# Nanobody variants against bacterial RNA pyrophosphohydrolase

The target was bacterial RNA pyrophosphohydrolase, an enzyme that trims phosphates from the 5′ ends of transcripts. The modelled site spanned strand, loop and helix surfaces.

Target sequence: MEKPYRKNVGMVVFNARGEVLVGERTNFRGSWQFPQGGIDDGEEADSAAARELYEEVGVSNAKIVYEYPDWIRYDFPDTLPLNKHLRKFKGQTQKWFLLFWNGSAEDCQLDIHEREFEQVRFIPLRDCLSTVVSFKRDVYGRLVEAFEPIIRSYLDSERR

Starting nanobody: EVQLLESGGGEVQPGGSLRLSCAASGFTISSSAMSWYRQAPGKQREWVSTIDLLGTINYAESVKGRFTISRDNAKNTLYLQMSSLRAEDTAVYYCAKGKYPFGGFRLGTVDYWGQGTLVTVKP

Here is the predicted structure of the unmutated complex.
């Protein structure tokens, strides 16, 4: 019997320069990712996104501008060490949100809850593909393709 | 108060055409993602088409090439031009205002619904 996928949200947070927020995971030196976390039973995906963003990076005033239309799945590689909670899942199925936030990495608070990231940075969107672990690279490629034109359009509309 | 009032539904022969209208009040339609959804008897409500804040348009595959979404910002009105209608297009059609300016491809992204207008394509 095949294991289920864990329901998850991911958040791509961009600033006024069109850069995106990534965090380096504690205990995983060199491993950078977008903020993400599980969806609680009965929780709407957009509510989970707001909660997880606050818990992980202390941001409470980001504005959702786009919801990626599909759930994106990826399998955990067989070689990935999984904790007890994750071992019951085949991988994750993720709903992704694009959010605007006009703050800086220094404004983030990384220790409101259990610390997920050692540090955070805003980087050019294109650079996220070279920083992410290989088994997430396909997911991130789809996000870059979908979100880049929307970020450009949003920032153009804000200058008017 | 946000209101969405659909009109233009009716009976039509297969292959025929109808234009649906959705008069919006209480907000500016150009500031939101605006969508059409439809619900056939006994089925779940399904997404048909969306036009976003910047005018980018998306269609469900089942209607692509046959339906055209548009808006008139001066009249604050959303339209759906339907052509080459089929029996499978029979449904109540709903105008929807989205929660987000660019999204709106699923029920969970809808902020407000209209009352609906019935389209019947005779078999």
């Amino acid at each position: 019997m095949e294991k289920p996928y864990r329901k998850n949200v991911g958040m791509v947070v961009f600033n006024a320069r069109g850069e995106v927020l990534v965090g380096e995971r504690t205990n995983f030196r060199g491993s950078w990712q977008f903020p993400q976390g599980g969806i609680d039973d009965g929780e709407e995906a957009d509510s989970a996104a707001a909660r997880e963003l606050y818990e992980e990076v202390g941001v409470s005033n980001a504005k959702i501008v786009y919801e990626y239309p599909d759930w994106i799945r990826y399998d955990f590689p067989d070689t990935l060490p999984l904790n007890k909670h994750l071992r019951k899942f085949k991988g994750q199925t993720q709903k992704w949100f694009l959010l605007f936030w006009n703050g800086s990495a220094e404004d983030c608070q990384l220790d409101i809850h259990e610390r997920e990231f050692e540090q955070v940075r805003f980087i050019p969107l294109r650079d996220c593909l070279s920083t992410v672990v290989s088994f997430k690279r396909d997911v991130y490629g789809r996000l870059v393709e979908a979100f880049e034109p929307i970020i450009r359009s949003y920032l153009d509309s804000e200058r008017r | 108060e946000v209101q969405l009032l659909e009109s233009g539904g009716g009976e039509v022969q297969p292959g025929g055409s109808l234009r649906l209208s959705c008069a919006a009040s209480g907000f500016t339609i150009s500031s939101s993602a605006m969508s059409w959804y439809r619900q056939a008897p006994g089925k779940q409500r399904e997404w048909v088409s969306t036009i976003d804040l910047l005018g980018t348009i998306n269609y469900a595959e089942s209607v692509k090439g046959r339906f055209t979404i548009s808006r008139d910002n001066a009249k604050n009105t959303l339209y759906l031009q339907m052509s080459s209608l089929r029996a499978e297009d029979t449904a109540v059609y709903y105008c929807a205002k989205g929660k987000y300016p660019f999204g709106g491809f699923r029920l969970g992204t809808v902020d407000y619904w209209g009352q609906g207008t019935l389209v019947t394509v005779k078999p």

Residues are numbered sequentially along each chain, not by an antibody scheme. Each design was built on and compared with the best one so far, called the template. All structures and outcomes came from computation, and none was measured in an assay.

## 1. Swaps at Phe102 and Gly103

The binder received leucine in place of both Phe102 and Gly103, in its CDR3 loop. The starting nanobody could not be placed reliably on the target, so none of its residues had assignable contacts. Predicted binding was weaker, and the placement stayed too uncertain to show why.

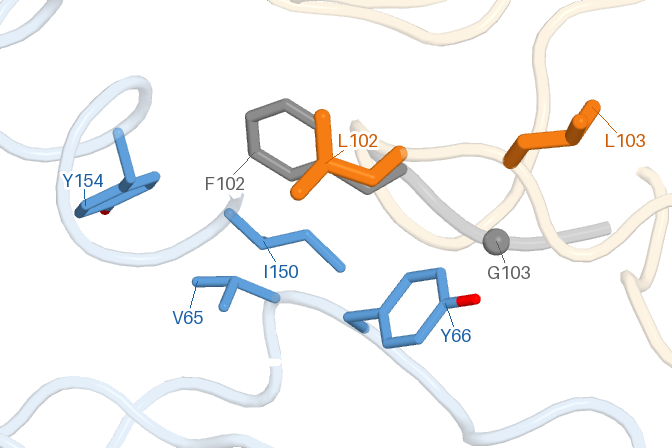
Leucine at binder positions 102 and 103 near target Val65, Tyr66, Ile150 and Tyr154, with old side chains gray, new ones orange and target residues blue. Only one of the repeated predictions is pictured each time, with dashes for its possible hydrogen bonds; the discussion ignores those that don't recur across predictions.

## 2. Swaps at Pro101, Arg106 and Thr109

This design had valine in place of Pro101, lysine in place of Arg106 and histidine in place of Thr109. It was predicted to bind worse. No dependable interface emerged to explain the loss.

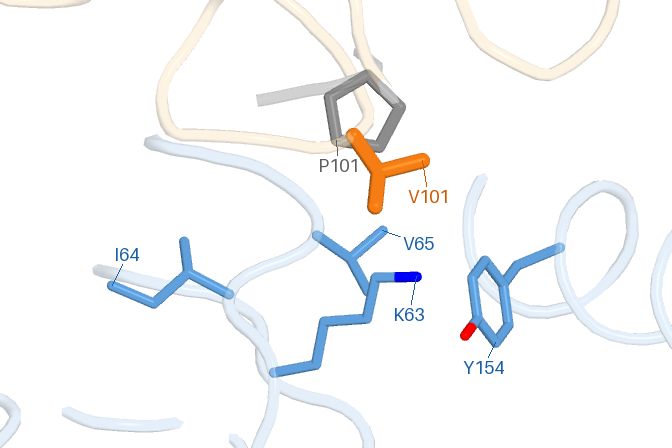
Valine in place of binder Pro101, with target Ile64, Val65 and Tyr154.

## 3. Swaps at Phe102, Phe105 and Arg106

CDR3 took tryptophan in place of Phe102, valine in place of Phe105 and tyrosine in place of Arg106. The combination was computed to be unfavorable, and its contacts remained unknown.

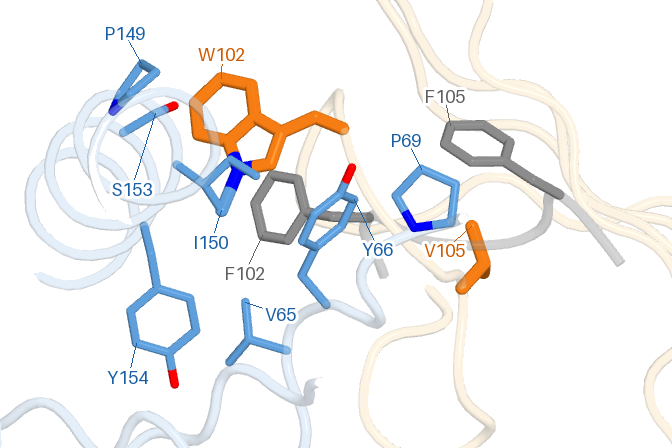
Tryptophan at binder position 102 and valine at 105, with target Val65, Tyr66, Pro69 and Ile150.

## 4. Swaps at Arg106 and Thr109

Histidine in place of Arg106 and lysine in place of Thr109 moved a positive charge along the loop. Predicted binding weakened, again without a trustworthy complex to interpret.

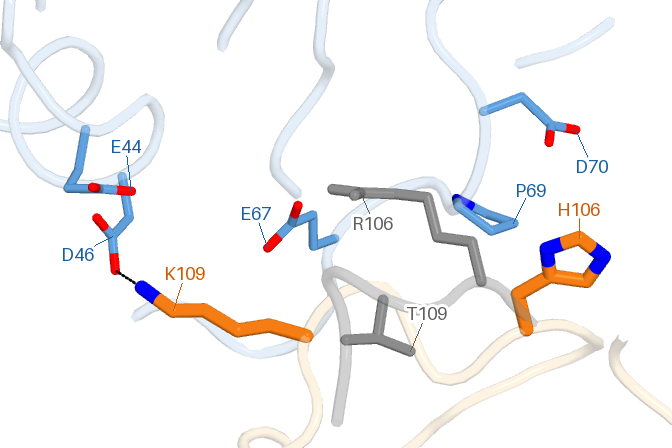
Histidine at binder position 106 and lysine at 109 near target Glu44, Asp46 and Glu67, with the old binder laid onto the new pose.

## 5. Swaps at Leu54, Phe102 and Gly103

Glutamate in place of Leu54, in CDR2, accompanied tyrosine in place of Phe102 and tryptophan in place of Gly103. The design was predicted to bind worse. Its orientation was unresolved, and no single swap could be blamed.

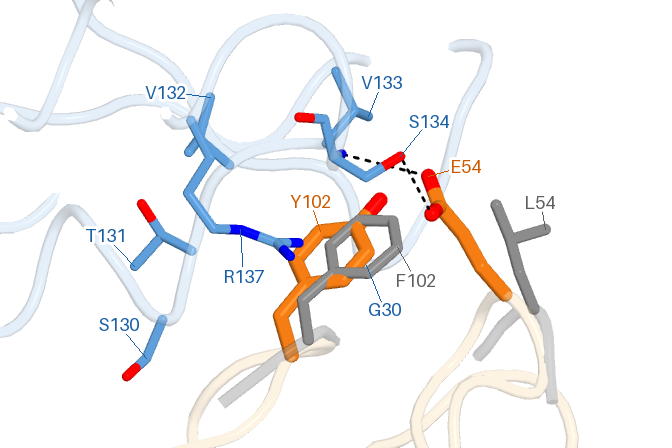
Tyrosine at binder position 102 and glutamate at 54 near target Gly30, Ser134 and Arg137, with the old binder laid onto the new pose.

## 6. Swap at Pro101

Glycine in place of Pro101 exchanged the most constrained backbone for the most flexible. This was computed to be unfavorable. A looser loop may have been the cause, but there were no reliable contacts to check.

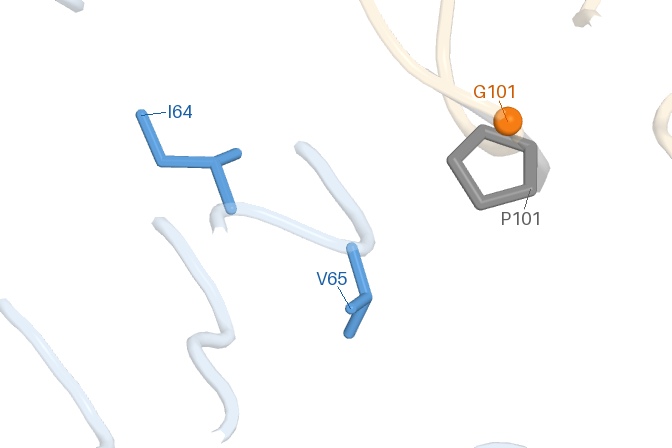
Glycine in place of binder Pro101, beside target Ile64 and Val65.

## 7. Swaps at Pro101 and Phe105

With tyrosine in place of Pro101 and isoleucine in place of Phe105, predicted binding was weaker. The binder still had no settled position, and the starting sequence remained the template.

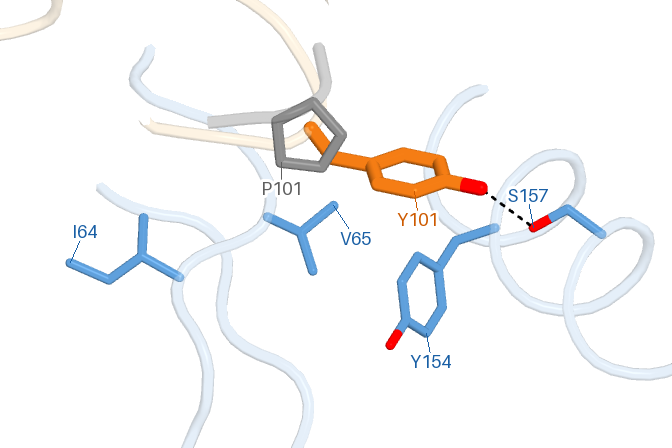
Tyrosine in place of binder Pro101, with target Ile64, Val65, Tyr154 and Ser157.

## 8. Swap at Arg106

Serine in place of Arg106 exchanged a long, charged side chain for a short, polar one. Predicted binding was far stronger, and this design became the template.

The complex was now well defined, with Ser106 hydrogen-bonding to target Glu67 through both backbone and side chain. Arginine might seem the natural partner for glutamate, but the small hydroxyl probably let the loop approach closely enough for its backbone to bond too.

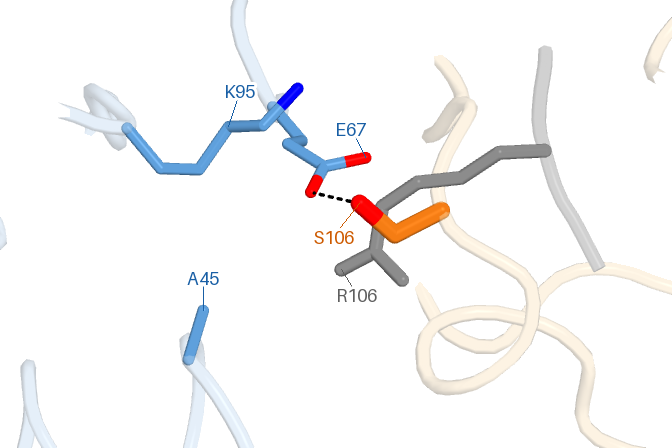
Serine in place of binder Arg106, with target Ala45, Glu67 and Lys95.

## 9. Swap at Phe105

This design had arginine in place of Phe105, which lay against target Tyr66, Glu67, Tyr68 and Pro69 and bonded to Glu67 through its backbone. Predicted binding was about the same, so the template stayed.

Arg105 kept the backbone bond but rested only on Pro69, and binder Tyr100 lost its packing against target Asp46. A positive charge near this acidic surface may have offset the lost contact.

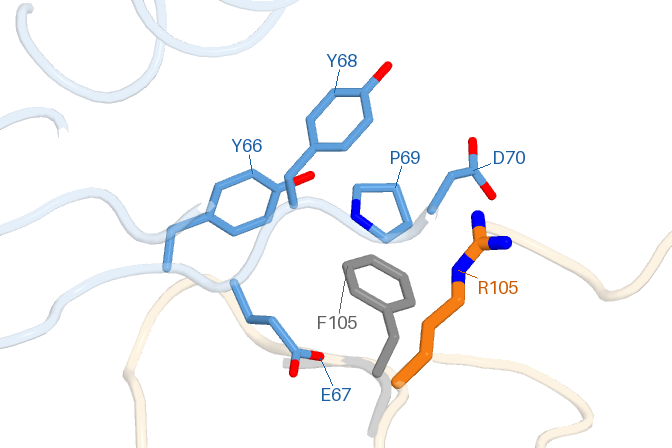
Arginine in place of binder Phe105, along target Tyr66 to Asp70.

## 10. Swaps at Gly103, Ser106 and Thr109

The swaps were arginine in place of Gly103, proline in place of Ser106 and asparagine in place of Thr109. All three old residues met target Glu67: Gly103 backbone to backbone, Ser106 by hydrogen bonds and Thr109 by packing. The design was predicted to bind far worse.

It lost its defined position. Proline has neither a backbone NH nor a hydroxyl to offer Glu67, a plausible cause, though the other swaps may have contributed.

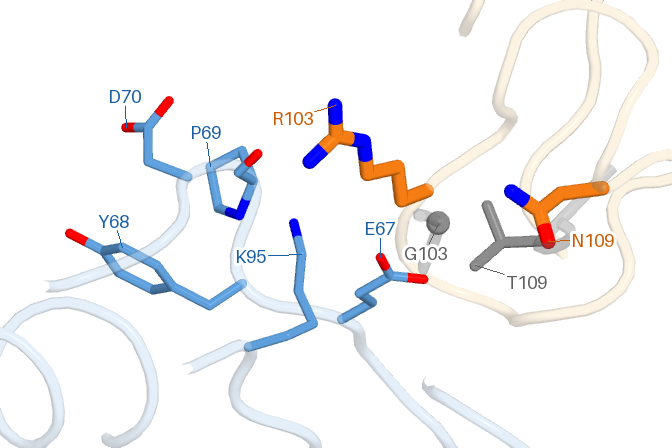
Arginine at binder position 103 and asparagine at 109, with target Glu67, Tyr68, Pro69 and Lys95.

## 11. Swaps at Tyr100, Pro101 and Phe105

Tryptophan in place of both Tyr100 and Pro101 came with tyrosine in place of Phe105. Tyr100 had hydrogen-bonded to target Asp46 and leaned on it, Ile64 and Val65. Pro101 had touched Val65, and Phe105 had covered target Tyr66 to Pro69.

Together the swaps were computed to be strongly unfavorable. No credible interface remained, perhaps because adjacent tryptophans were too bulky to lie along the target strand.

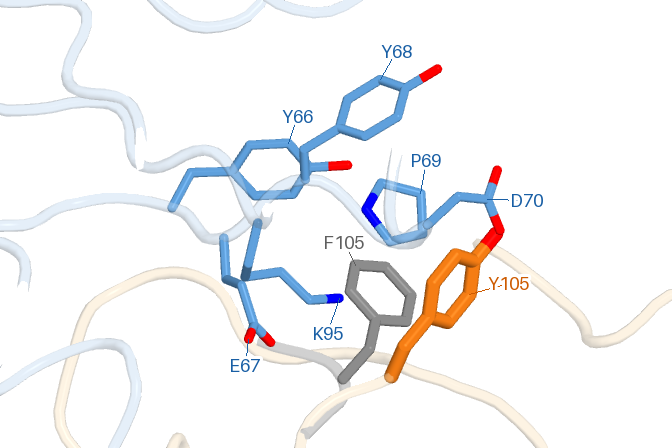
Tyrosine in place of binder Phe105 near target Tyr66 to Asp70, with the variant laid onto the template's pose.

## 12. Swap at Lys99

The only swap was asparagine in place of Lys99, which formed a salt bridge with target Asp46. Predicted binding was far weaker, and the binder's placement became uncertain. Asparagine presumably lacked the charge and reach to hold this end of the loop near the aspartate.

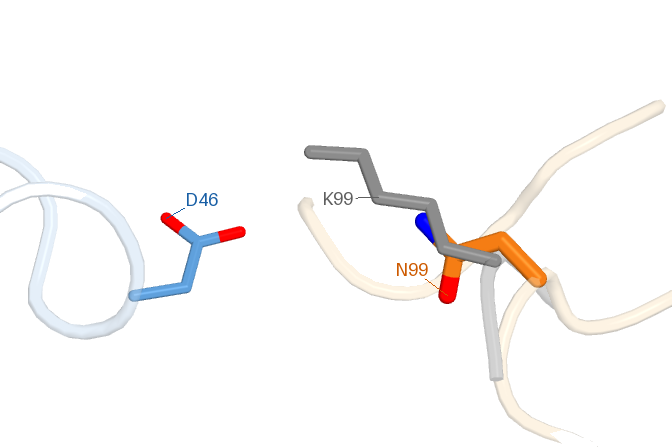
Asparagine in place of binder Lys99, beside target Asp46.

## 13. Swap at Ser106

Here the binder had asparagine in place of Ser106, a hydrogen-bond partner of target Glu67. It was predicted to bind far worse and could no longer be placed with confidence. Asparagine also donates hydrogen bonds, so serine's size and geometry apparently mattered beyond polarity.

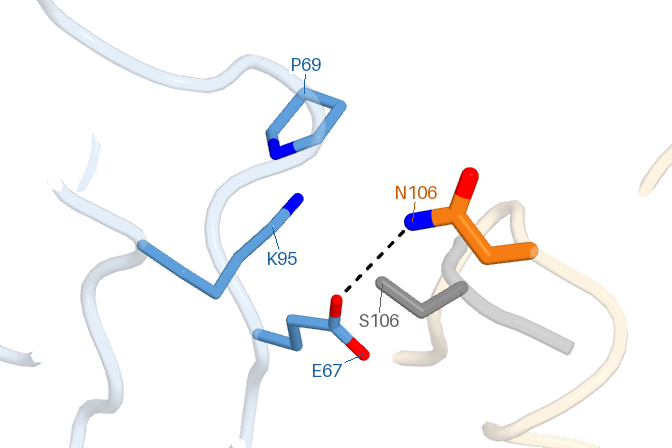
Asparagine in place of binder Ser106, with target Glu67, Pro69 and Lys95.

## 14. Swaps at Tyr100, Gly104 and Gly108

This design carried isoleucine in place of Tyr100, histidine in place of Gly104 and lysine in place of Gly108. Tyr100 had engaged target Asp46, Ile64 and Val65, while Gly104 only grazed target Glu67 and Gly108 brushed target Glu44 and Asp46. Predicted binding was much weaker.

No contacts could be trusted. Losing the tyrosine hydroxyl or crowding either glycine position could have been responsible.

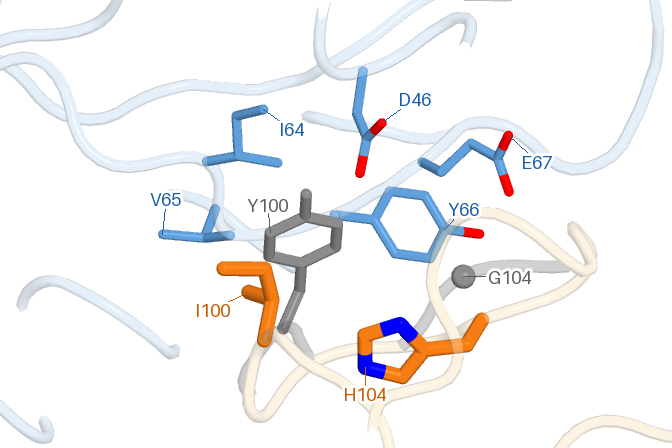
Isoleucine at binder position 100 and histidine at 104 near target Asp46 and Ile64 to Glu67, with the variant laid onto the template's pose.

## 15. Swaps at Leu54, Phe105 and Gly108

The binder took valine in place of Leu54, tyrosine in place of Phe105 and serine in place of Gly108. On the target, the old residues had respectively touched Ser153, covered Tyr66 to Pro69, and skimmed Glu44 and Asp46. The set was computed to be favorable and became the template.

Val54 and Tyr105 kept their predecessors' contacts, while Ser108 settled against Glu44 and hydrogen-bonded to Asp46. Binder Lys99 lost its salt bridge to Asp46, and Tyr100 its packing there. The new serine bond may have outweighed those losses, but no swap was tested alone.

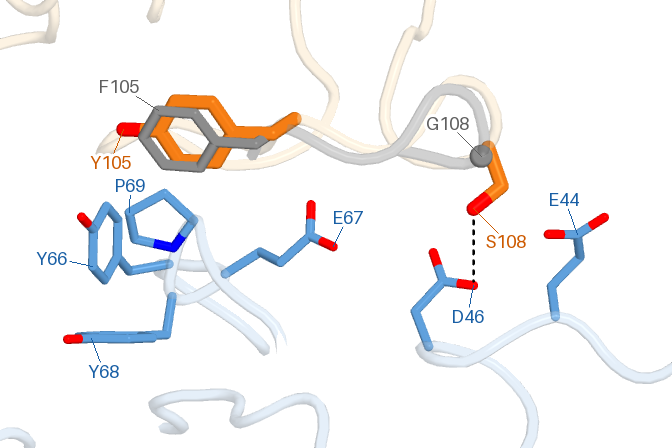
Tyrosine at binder position 105 and serine at 108, with target Glu44, Asp46 and Tyr66 to Pro69.

## 16. Swaps at Thr56 and Gly98

Arginine in place of Thr56, in CDR2, was paired with serine in place of Gly98, in CDR3. Neither old residue touched the target consistently. Predicted binding was far stronger, and both swaps were carried forward.

Arg56 made only glancing contact with target Ile150, and Ser98 had no steady partner, so their own contacts did not explain the gain. The effect may have been indirect: in this model Lys99 again paired with target Asp46, and Tyr105 hydrogen-bonded to target Tyr66.

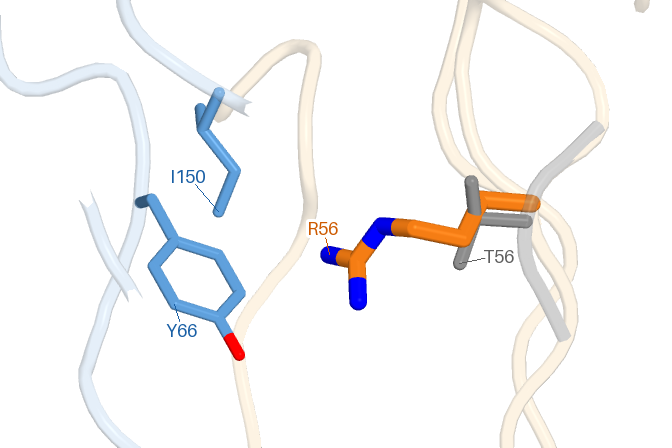
Arginine in place of binder Thr56, with target Tyr66 and Ile150.

## 17. Swaps at Gly103 and Tyr105

This design had asparagine in place of both Gly103 and Tyr105. Gly103 had paired with the backbone of target Glu67, while Tyr105 covered target Tyr66 to Pro69 and hydrogen-bonded to Tyr66 and Glu67. It was predicted to bind far worse.

Asn103 lay against Tyr66 and Glu67 and bonded to the latter's backbone, but Asn105 held no steady contact. Binder Ser106 lost its bonds to Glu67, and Ser108 its packing against target Glu44, suggesting that the loop had shifted.

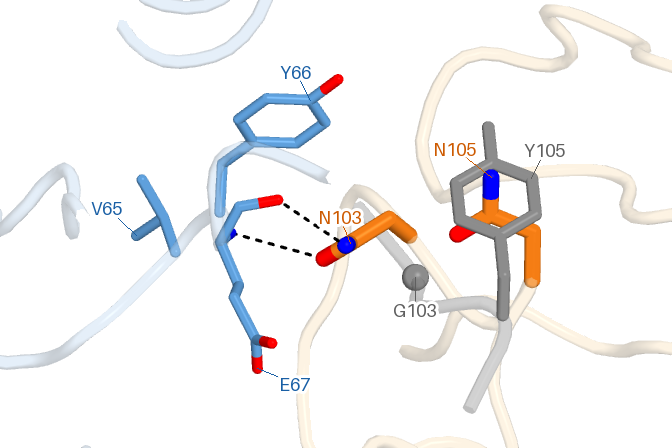
Asparagine at binder positions 103 and 105 near target Val65, Tyr66 and Glu67, with the old binder laid onto the new pose.

## The resulting nanobody

Design 16 was the best overall, with a confidently modelled interface and far stronger predicted binding than the start. It carried Val54, Arg56, Ser98, Tyr105, Ser106 and Ser108.

Final sequence: EVQLLESGGGEVQPGGSLRLSCAASGFTISSSAMSWYRQAPGKQREWVSTIDLVGRINYAESVKGRFTISRDNAKNTLYLQMSSLRAEDTAVYYCAKSKYPFGGYSLSTVDYWGQGTLVTVKP

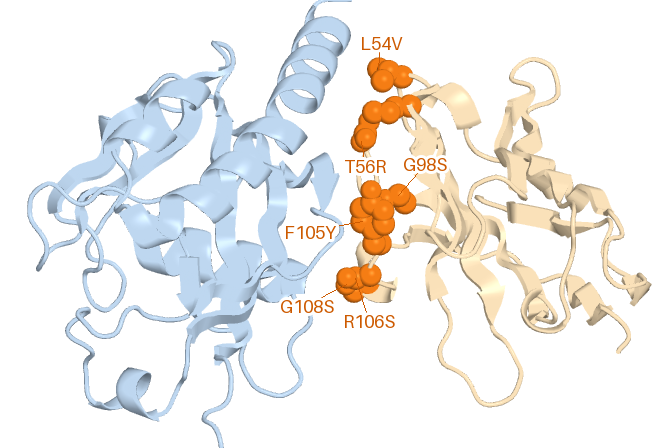
The whole final complex, with the target pale blue, the binder pale orange and side chains that differ from the start as orange spheres.

## What the target wanted from a binder

The predictions favored a CDR3 lying along the target strand, with binder Phe102 and Gly103 bonding backbone to backbone with target Val65 and Glu67. Ring side chains covered this stretch: Tyr100 on target Ile64 and Val65, Pro101 on Val65, and Tyr105 on Tyr66 to Pro69. Phe102 also reached the target helix at Ile150, Ser153 and Tyr154, with binder Val54 beside Ser153.

At the target's acidic residues, the models favored serine at binder position 106 for Glu67, and Lys99, Tyr100 and Ser108 around Asp46. Single swaps supported Ser106 and Lys99 most directly, whereas Arg56 and Ser98 were tested only as a pair. Position 105 accepted phenylalanine, tyrosine or arginine.

The predictions argued against larger side chains at 106, a short neutral residue at 99 and replacing Pro101. On the weaker evidence of combined swaps, they also disfavored replacing Tyr100 or Phe102, adding side chains at Gly103 or Gly104, and shrinking the side chain at 105.